Interviewer: The target is the bacterial flagellar protein FlbD: MIPVTDLHEKQKYVNAEMIEQVEMTPDTQILLTTGHRVYVKEAPEEVARLVIEYRREVLRPGYNADSEEGRS

The starting antibody Fv, numbered sequentially along its heavy (HC) and light (LC) chains: VH: EVQLVQSGGGLVKPGGSLRLSCAASGITLSKNLMSWVRQAPGKGLEWVSVITMSGRTNYADSVKGRFTISRDNSKNTLYLQMNSLRAEDTAVYYCARLAIDDSGIFWFDYWGQGTLVTVSS VL: DIQMTQSPSSLSASVGDRVTITCRASQSFGYNLNWYQQKPGKAPKLLIYAVSNLQSGVPSRFSGSGSETEFTLTISSLHPDDFATYYCQQSYSGMRSTFGQGTKVEIK

A model of the two together, with the target as the first chain:
Amino acid sequence: MIPVTDLHEKQKYVNAEMIEQVEMTPDTQILLTTGHRVYVKEAPEEVARLVIEYRREVLRPGYNADSEEGRS
Amino acid sequence: EVQLVQSGGGLVKPGGSLRLSCAASGITLSKNLMSWVRQAPGKGLEWVSVITMSGRTNYADSVKGRFTISRDNSKNTLYLQMNSLRAEDTAVYYCARLAIDDSGIFWFDYWGQGTLVTVSS
Amino acid sequence: DIQMTQSPSSLSASVGDRVTITCRASQSFGYNLNWYQQKPGKAPKLLIYAVSNLQSGVPSRFSGSGSETEFTLTISSLHPDDFATYYCQQSYSGMRSTFGQGTKVEIK
Repeated sequence: MIPVTDLHEKQKYVNAEMIEQVEMTPDTQILLTTGHRVYVKEAPEEVARLVIEYRREVLRPGYNADSEEGRS
Repeated sequence: EVQLVQSGGGLVKPGGSLRLSCAASGITLSKNLMSWVRQAPGKGLEWVSVITMSGRTNYADSVKGRFTISRDNSKNTLYLQMNSLRAEDTAVYYCARLAIDDSGIFWFDYWGQGTLVTVSS
Repeated sequence: DIQMTQSPSSLSASVGDRVTITCRASQSFGYNLNWYQQKPGKAPKLLIYAVSNLQSGVPSRFSGSGSETEFTLTISSLHPDDFATYYCQQSYSGMRSTFGQGTKVEIK
């Protein structure tokens, strides 16, 4: 889920896995794979950044036993 | 009570200009999506333009480059500047509020009374 | 662009009749279809938004249904006040809209 702000200033969460495309026409429009459209205040670049951040967190490696290497 | 009161129509020659006005009460234009919709005599409705809360705009291809939607927040008034007018621009012009739901579906829930623009030699 | 085709283009019916108007879209945008009533010399009035939601103040004899590319407006029992032209409208990318060509309902 990524946080976005709708046109009425309310925070909402959008399932990043369901984003098909993002356009600015005239405001930012997120097209979902369901065919629904979510209009948000964030620029398309910010939506893209949020999706990248989401994927980094989802793909975060498990705990590494060498997490103490900063001591070496 | 929401009211959209229009003015500024009339007769103009091809190539001329007009500015339509839509004075709003009961809603704040800077917090709403607004559109112009026109209707040629004896014809159906045709969307013309939209202005969003952030001031971004879009236009029908038939008017792009000739028409400009704008608003004056201090007067709570919406405008349509029409330049390089053509005979096919002859229509009743309506201003309308565009409402939108959480799924991105939108509709026109309040309408002005309409202003006739006639483009004729 | 999206094309909206209404049928019929006009109809005549008696007070009390059930009336059905169909709107077909060239593409599906889910539940993004609305209905308006327009009387001669007046601005359009919203009746139904998002396929089936009745606008406040609209009589319950009006209803909407449909999905994908085919939608209907139904008047369950026609009143003299329902003499008007009805338009469907679909909204799509760019906050653009397309209206059907209209259906004129005449009272016999």

Designer: Every structure here, and every gain, loss or tie, is computed rather than measured.

Interviewer: What happens with HC L33->I/S103->R and LC S93->A?

Designer: HC L33 grazes target L7, HC S103 pairs backbones with target R37, and LC S93 hydrogen-bonds to target Q29. The predicted effect is neutral, so the starting design stays. The arginine keeps the backbone bond and rests on target H36, while the alanine loses its hydrogen bond. These changes may cancel.

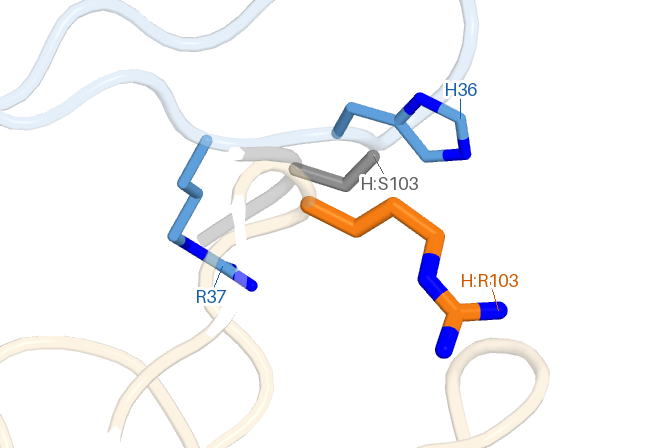
HC S103->R beside target H36 and R37, with the old side chain gray, the new one orange and target residues blue. Dashes in these pictures mark polar contacts in a single prediction; the discussion ignores those that don't recur across predictions.

Interviewer: And LC G94->R?

Designer: This CDR-L3 glycine lightly brushes target T25, P26 and Q29. The design ranks lower and is dropped. No reliable binding arrangement emerges, so contacts cannot explain why.

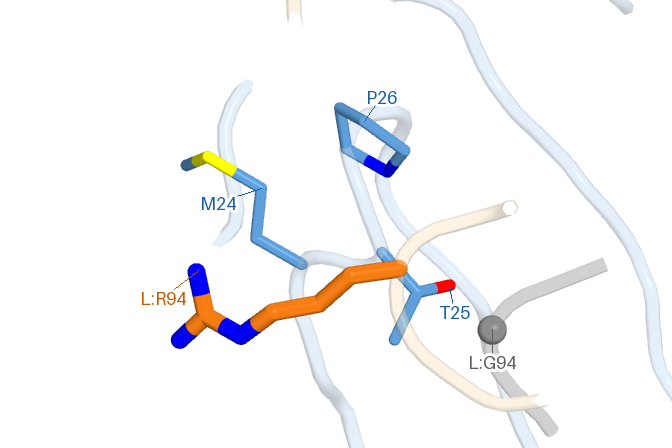
LC G94->R near target M24, T25 and P26.

Interviewer: What about HC G104->S?

Designer: The CDR-H3 glycine pairs backbones with target R37. Serine comes out far ahead in the prediction, giving the best design so far. It hydrogen-bonds to the backbone of target Y39, while HC I100 shifts from Y39 to target H8 and HC D102 loses its salt bridge to target K12. A small polar side chain probably anchors the loop better against this strand.

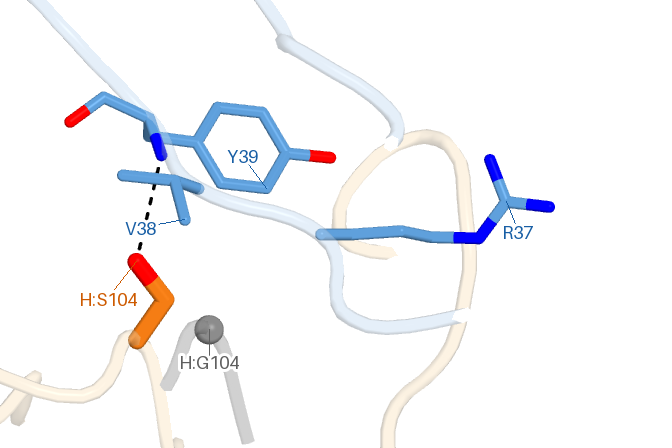
HC G104->S with target R37, V38 and Y39.

Interviewer: How does HC I100->H/D102->W with LC S93->W fare?

Designer: HC I100 lies against target L7 and H8, HC D102 skims target D6 and K12, and LC S93 hydrogen-bonds to target Q29 and R37. The design ranks far lower and is discarded. Its placement is uncertain; the rings may crowd the interface, but none can be singled out.

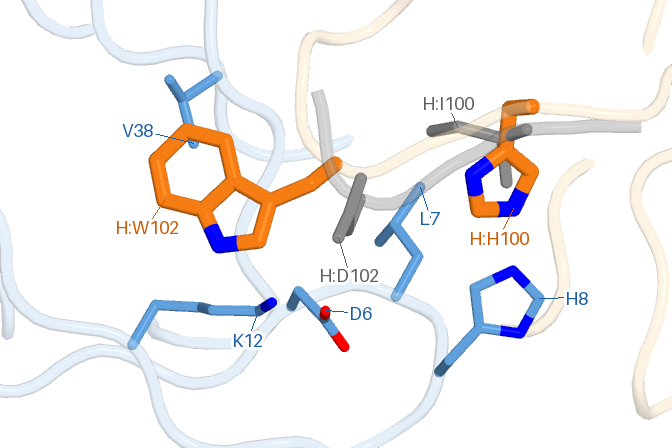
HC I100->H/D102->W near target D6, L7, H8, K12 and V38.

Interviewer: And HC T57->V/D102->E with LC S93->R?

Designer: HC T57 just reaches target P26, and the other two sit as before. The predicted effect is negative, so none is kept. The valine changes little, and the glutamate makes a backbone hydrogen bond with target K12. The arginine forms a salt bridge to target E23, but gives up serine's hydrogen bonds and approaches target R37, where repulsion may outweigh the gain.

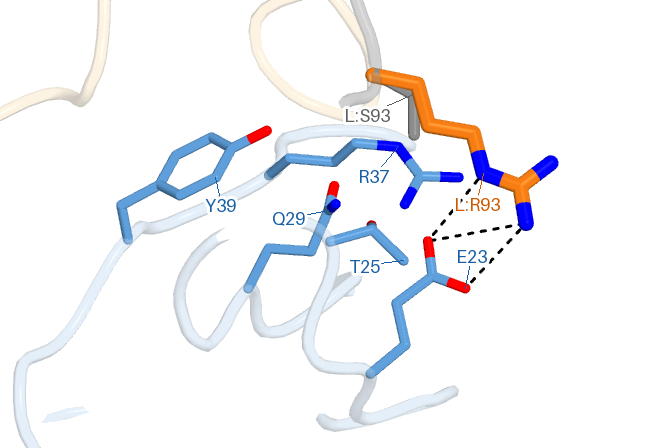
LC S93->R among target E23, T25, Q29, R37 and Y39.

Interviewer: What does HC D102->Y do alone?

Designer: The aspartate has only glancing contact with target D6 and K12. Tyrosine is predicted to be strongly deleterious and is rejected. The complex cannot be modelled with confidence, but considering the tryptophan design too, I suspect this charged patch disfavors large rings.

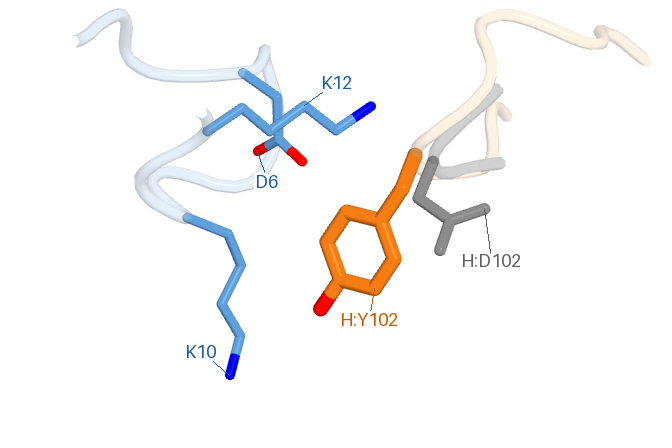
HC D102->Y near target D6, K10 and K12.

Interviewer: What of HC T52->S/F106->L with LC G94->R?

Designer: HC T52, in CDR-H2, rests on target P26 and D27 and hydrogen-bonds to D27. HC F106 leans on target Y39, with which LC G94 now makes a backbone hydrogen bond. The combination ranks higher and becomes the best design so far. Serine keeps the D27 bond, leucine keeps the Y39 contact, and arginine adds a salt bridge to target E23 and packing against T25. HC D102 also pairs with target K10. The new charge pairs plausibly help, but this arginine ranked lower alone in the starting design, so any benefit seems to depend on its surroundings.

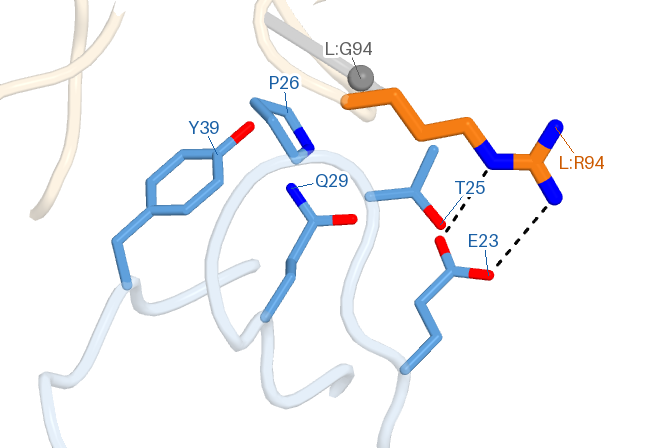
LC G94->R with target E23, T25, P26, Q29 and Y39.

Interviewer: And HC S52->V/S54->N/S104->F?

Designer: HC S52 and S54 hydrogen-bond to target D27, while HC S104 sits against target V38 and bonds to the Y39 backbone. This design falls far behind in the prediction and is set aside. No dependable complex emerges. Valine and phenylalanine lack serine's hydroxyl, which may matter, though the individual effects are unresolved.

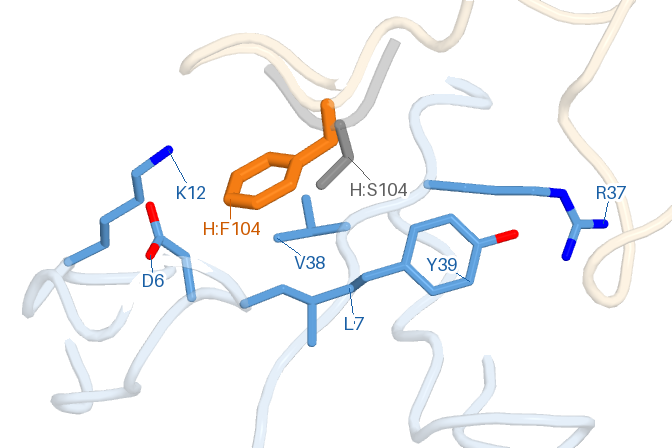
HC S104->F, overlaid on the earlier design's structure, near target D6, L7, K12, R37, V38 and Y39.

Interviewer: How about LC M95->L?

Designer: The methionine spans target P26, D27 and Y39, with a backbone hydrogen bond to Y39. Leucine ranks lower, so methionine stays. The D27 contact disappears, and new backbone bonds elsewhere do not compensate. An unbranched, flexible side chain probably follows this surface better.

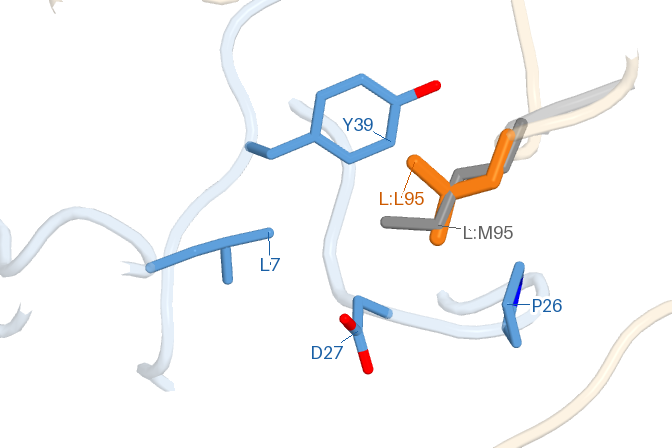
LC M95->L with target L7, P26, D27 and Y39.

Interviewer: And HC I100->L?

Designer: The isoleucine nestles against target L7 and Y39. The substitution is predicted to be deleterious and is not kept. Leucine touches L7 and H8 instead, and LC Y92 loses its hydrogen bond to target R37. Isoleucine's branching may fit this hydrophobic spot better.

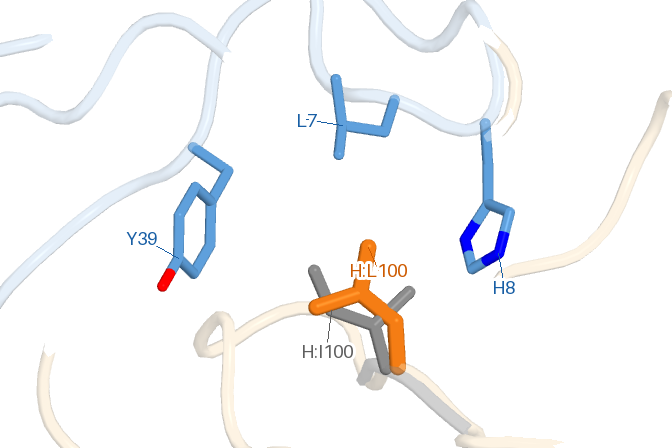
HC I100->L beside target L7, H8 and Y39.

Interviewer: What happens with HC L106->F and LC Y92->R?

Designer: HC L106 contacts target Y39. LC Y92 lies over target G35 and R37, hydrogen-bonding to the G35 backbone and to R37. The predicted effect is strongly negative, and both are discarded. No trustworthy structure results. Earlier designs accommodated the phenylalanine, so I suspect the positive charge introduced beside R37.

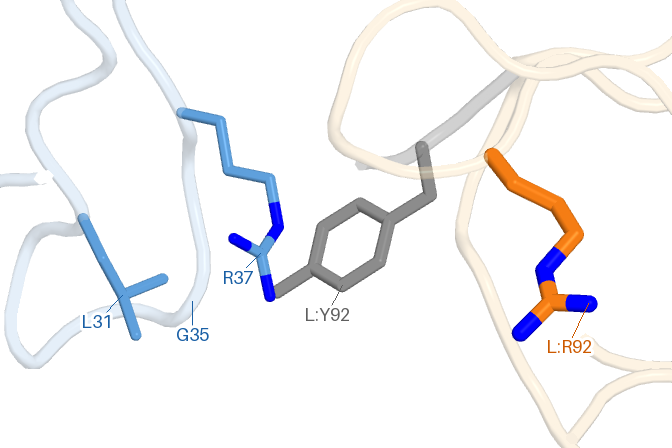
LC Y92->R near target L31, G35 and R37.

Interviewer: And HC R56->K with LC Y92->K?

Designer: HC R56 covers target M24 and P26 and forms a salt bridge to D27; LC Y92 sits as just described. The pair ranks far lower and is dropped. The binding geometry is uncertain. Again a cation replaces the tyrosine near target R37, although losing the arginine's broad contact could also contribute.

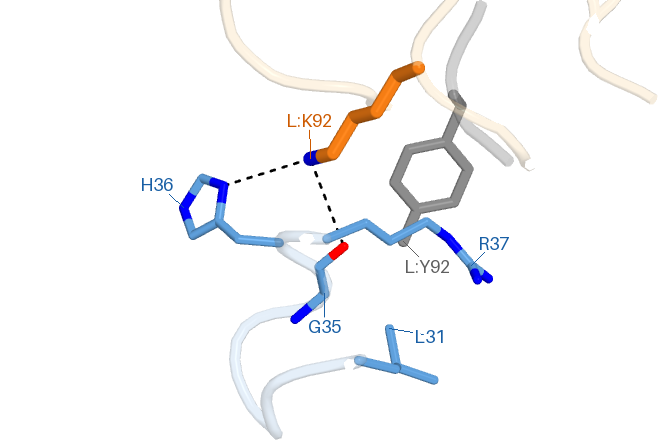
LC Y92->K near target L31, G35, H36 and R37.

Interviewer: What about HC S104->D?

Designer: The serine touches target V38 and bonds to the Y39 backbone. Aspartate comes out about level in the prediction, so serine stays. It keeps that bond and adds a salt bridge to target K12 and a hydrogen bond to H36. However, LC Y92 and S93 lose their bonds to target R37 and Q29 respectively, perhaps offsetting the gain.

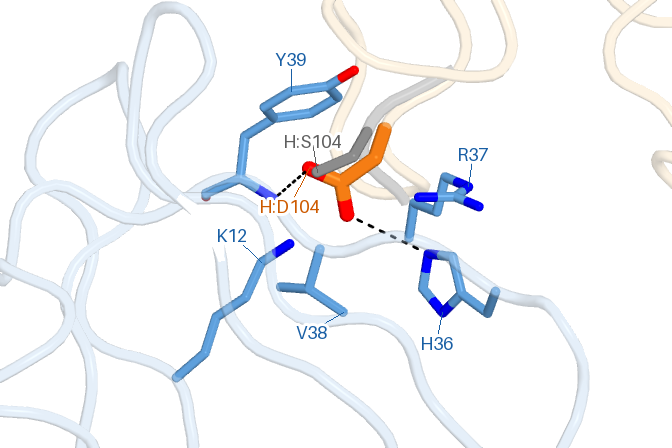
HC S104->D among target K12, H36, R37, V38 and Y39.

Interviewer: How does HC S52->E/I100->P with LC R94->G fare?

Designer: HC S52 bonds to target D27, HC I100 contacts target L7 and Y39, and LC R94 pairs with target E23. The design is predicted to be strongly deleterious and is rejected. Without a credible complex, I can only infer causes: glutamate could repel D27, proline could distort CDR-H3, and glycine cannot form the salt bridge.

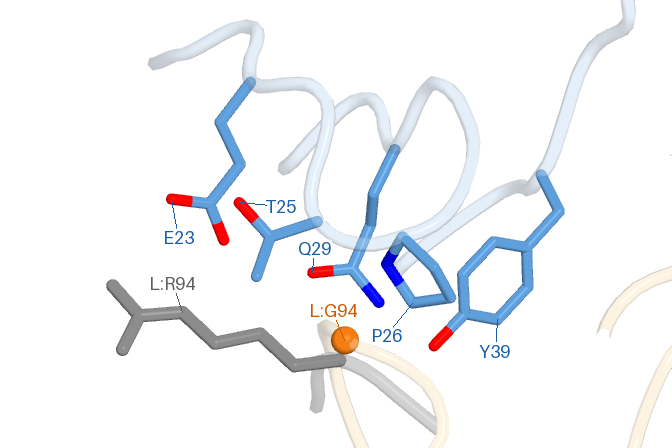
LC R94->G, overlaid on the earlier design's structure, near target E23, T25, P26, Q29 and Y39.

Interviewer: And HC I105->Y with LC G30->S?

Designer: Neither original residue contacts the target consistently. The predicted effect is positive, making this the best design so far. The tyrosine packs against target H36 and hydrogen-bonds to it. HC D102 gains a salt bridge to target K12, and HC S103 and LC R94 gain backbone bonds to target H36 and Q29 respectively. LC S30 still makes no lasting contact, so tyrosine is the likelier contributor, though it is not tested alone.

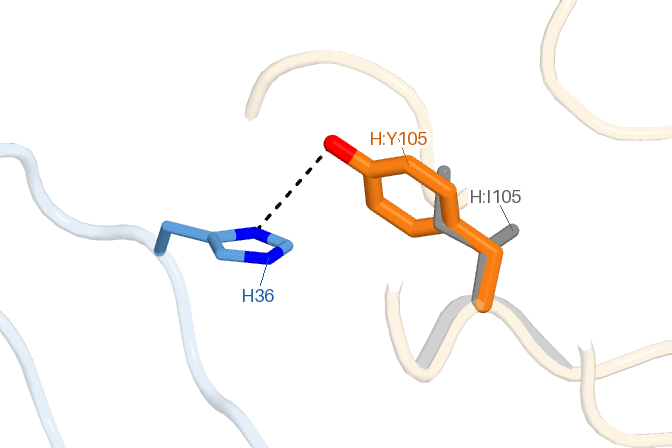
HC I105->Y beside target H36.

Interviewer: What of HC I100->L/S104->A?

Designer: HC I100 rests on target L7 and Y39, and HC S104 bonds to the Y39 backbone. The pair ranks far lower and is not kept. The model finds no convincing arrangement. Leucine alone cost less earlier, suggesting that removing the serine hydroxyl adds to the penalty.

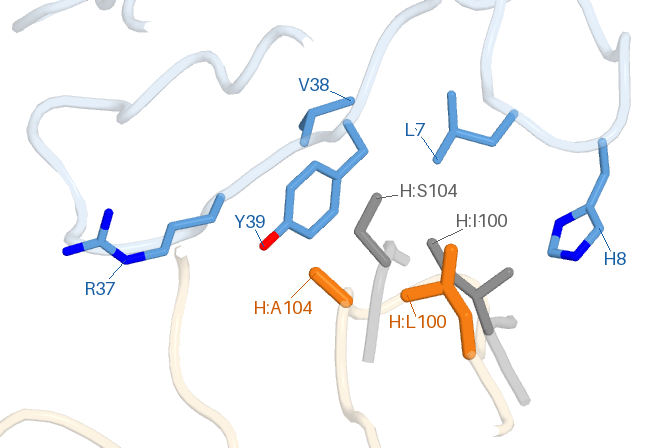
HC I100->L/S104->A near target L7, H8, R37, V38 and Y39.

Interviewer: Which design is best overall?

Designer: The one carrying HC T52->S/G104->S/I105->Y/F106->L and LC G30->S/G94->R. It ranks far above the start, with a confidently predicted interface: VH: EVQLVQSGGGLVKPGGSLRLSCAASGITLSKNLMSWVRQAPGKGLEWVSVISMSGRTNYADSVKGRFTISRDNSKNTLYLQMNSLRAEDTAVYYCARLAIDDSSYLWFDYWGQGTLVTVSS VL: DIQMTQSPSSLSASVGDRVTITCRASQSFSYNLNWYQQKPGKAPKLLIYAVSNLQSGVPSRFSGSGSETEFTLTISSLHPDDFATYYCQQSYSRMRSTFGQGTKVEIK

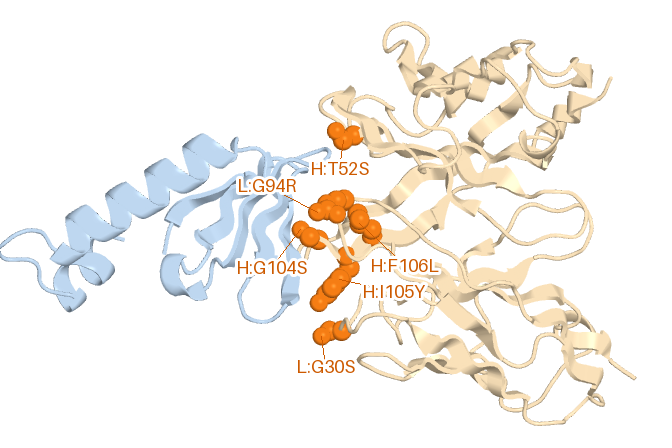
The final complex, with the target pale blue, the binder pale orange and side chains that differ from the start as orange spheres.

Interviewer: What does this target want from a binder?

Designer: Along the target strand from H36 to Y39, the predictions favor a small hydrogen-bonding side chain at HC 104, the clearest single gain, and probably tyrosine at HC 105. Around target Y39, they prefer isoleucine at HC 100 and methionine at LC 95 over leucine.

The favored design also offers serines at HC 52 and 54 to target D27, HC R56 to target M24 and P26, and LC Y92 and S93 to target R37. HC D102 pairs with target K10 and K12, and LC R94 with target E23, though that arginine is favored only in combination.

The predictions argue against large rings at HC 102. Less certainly, since those substitutions come in groups, they disfavor positive charges at LC 92 and 93 and losing the polar groups at HC 52 and 104.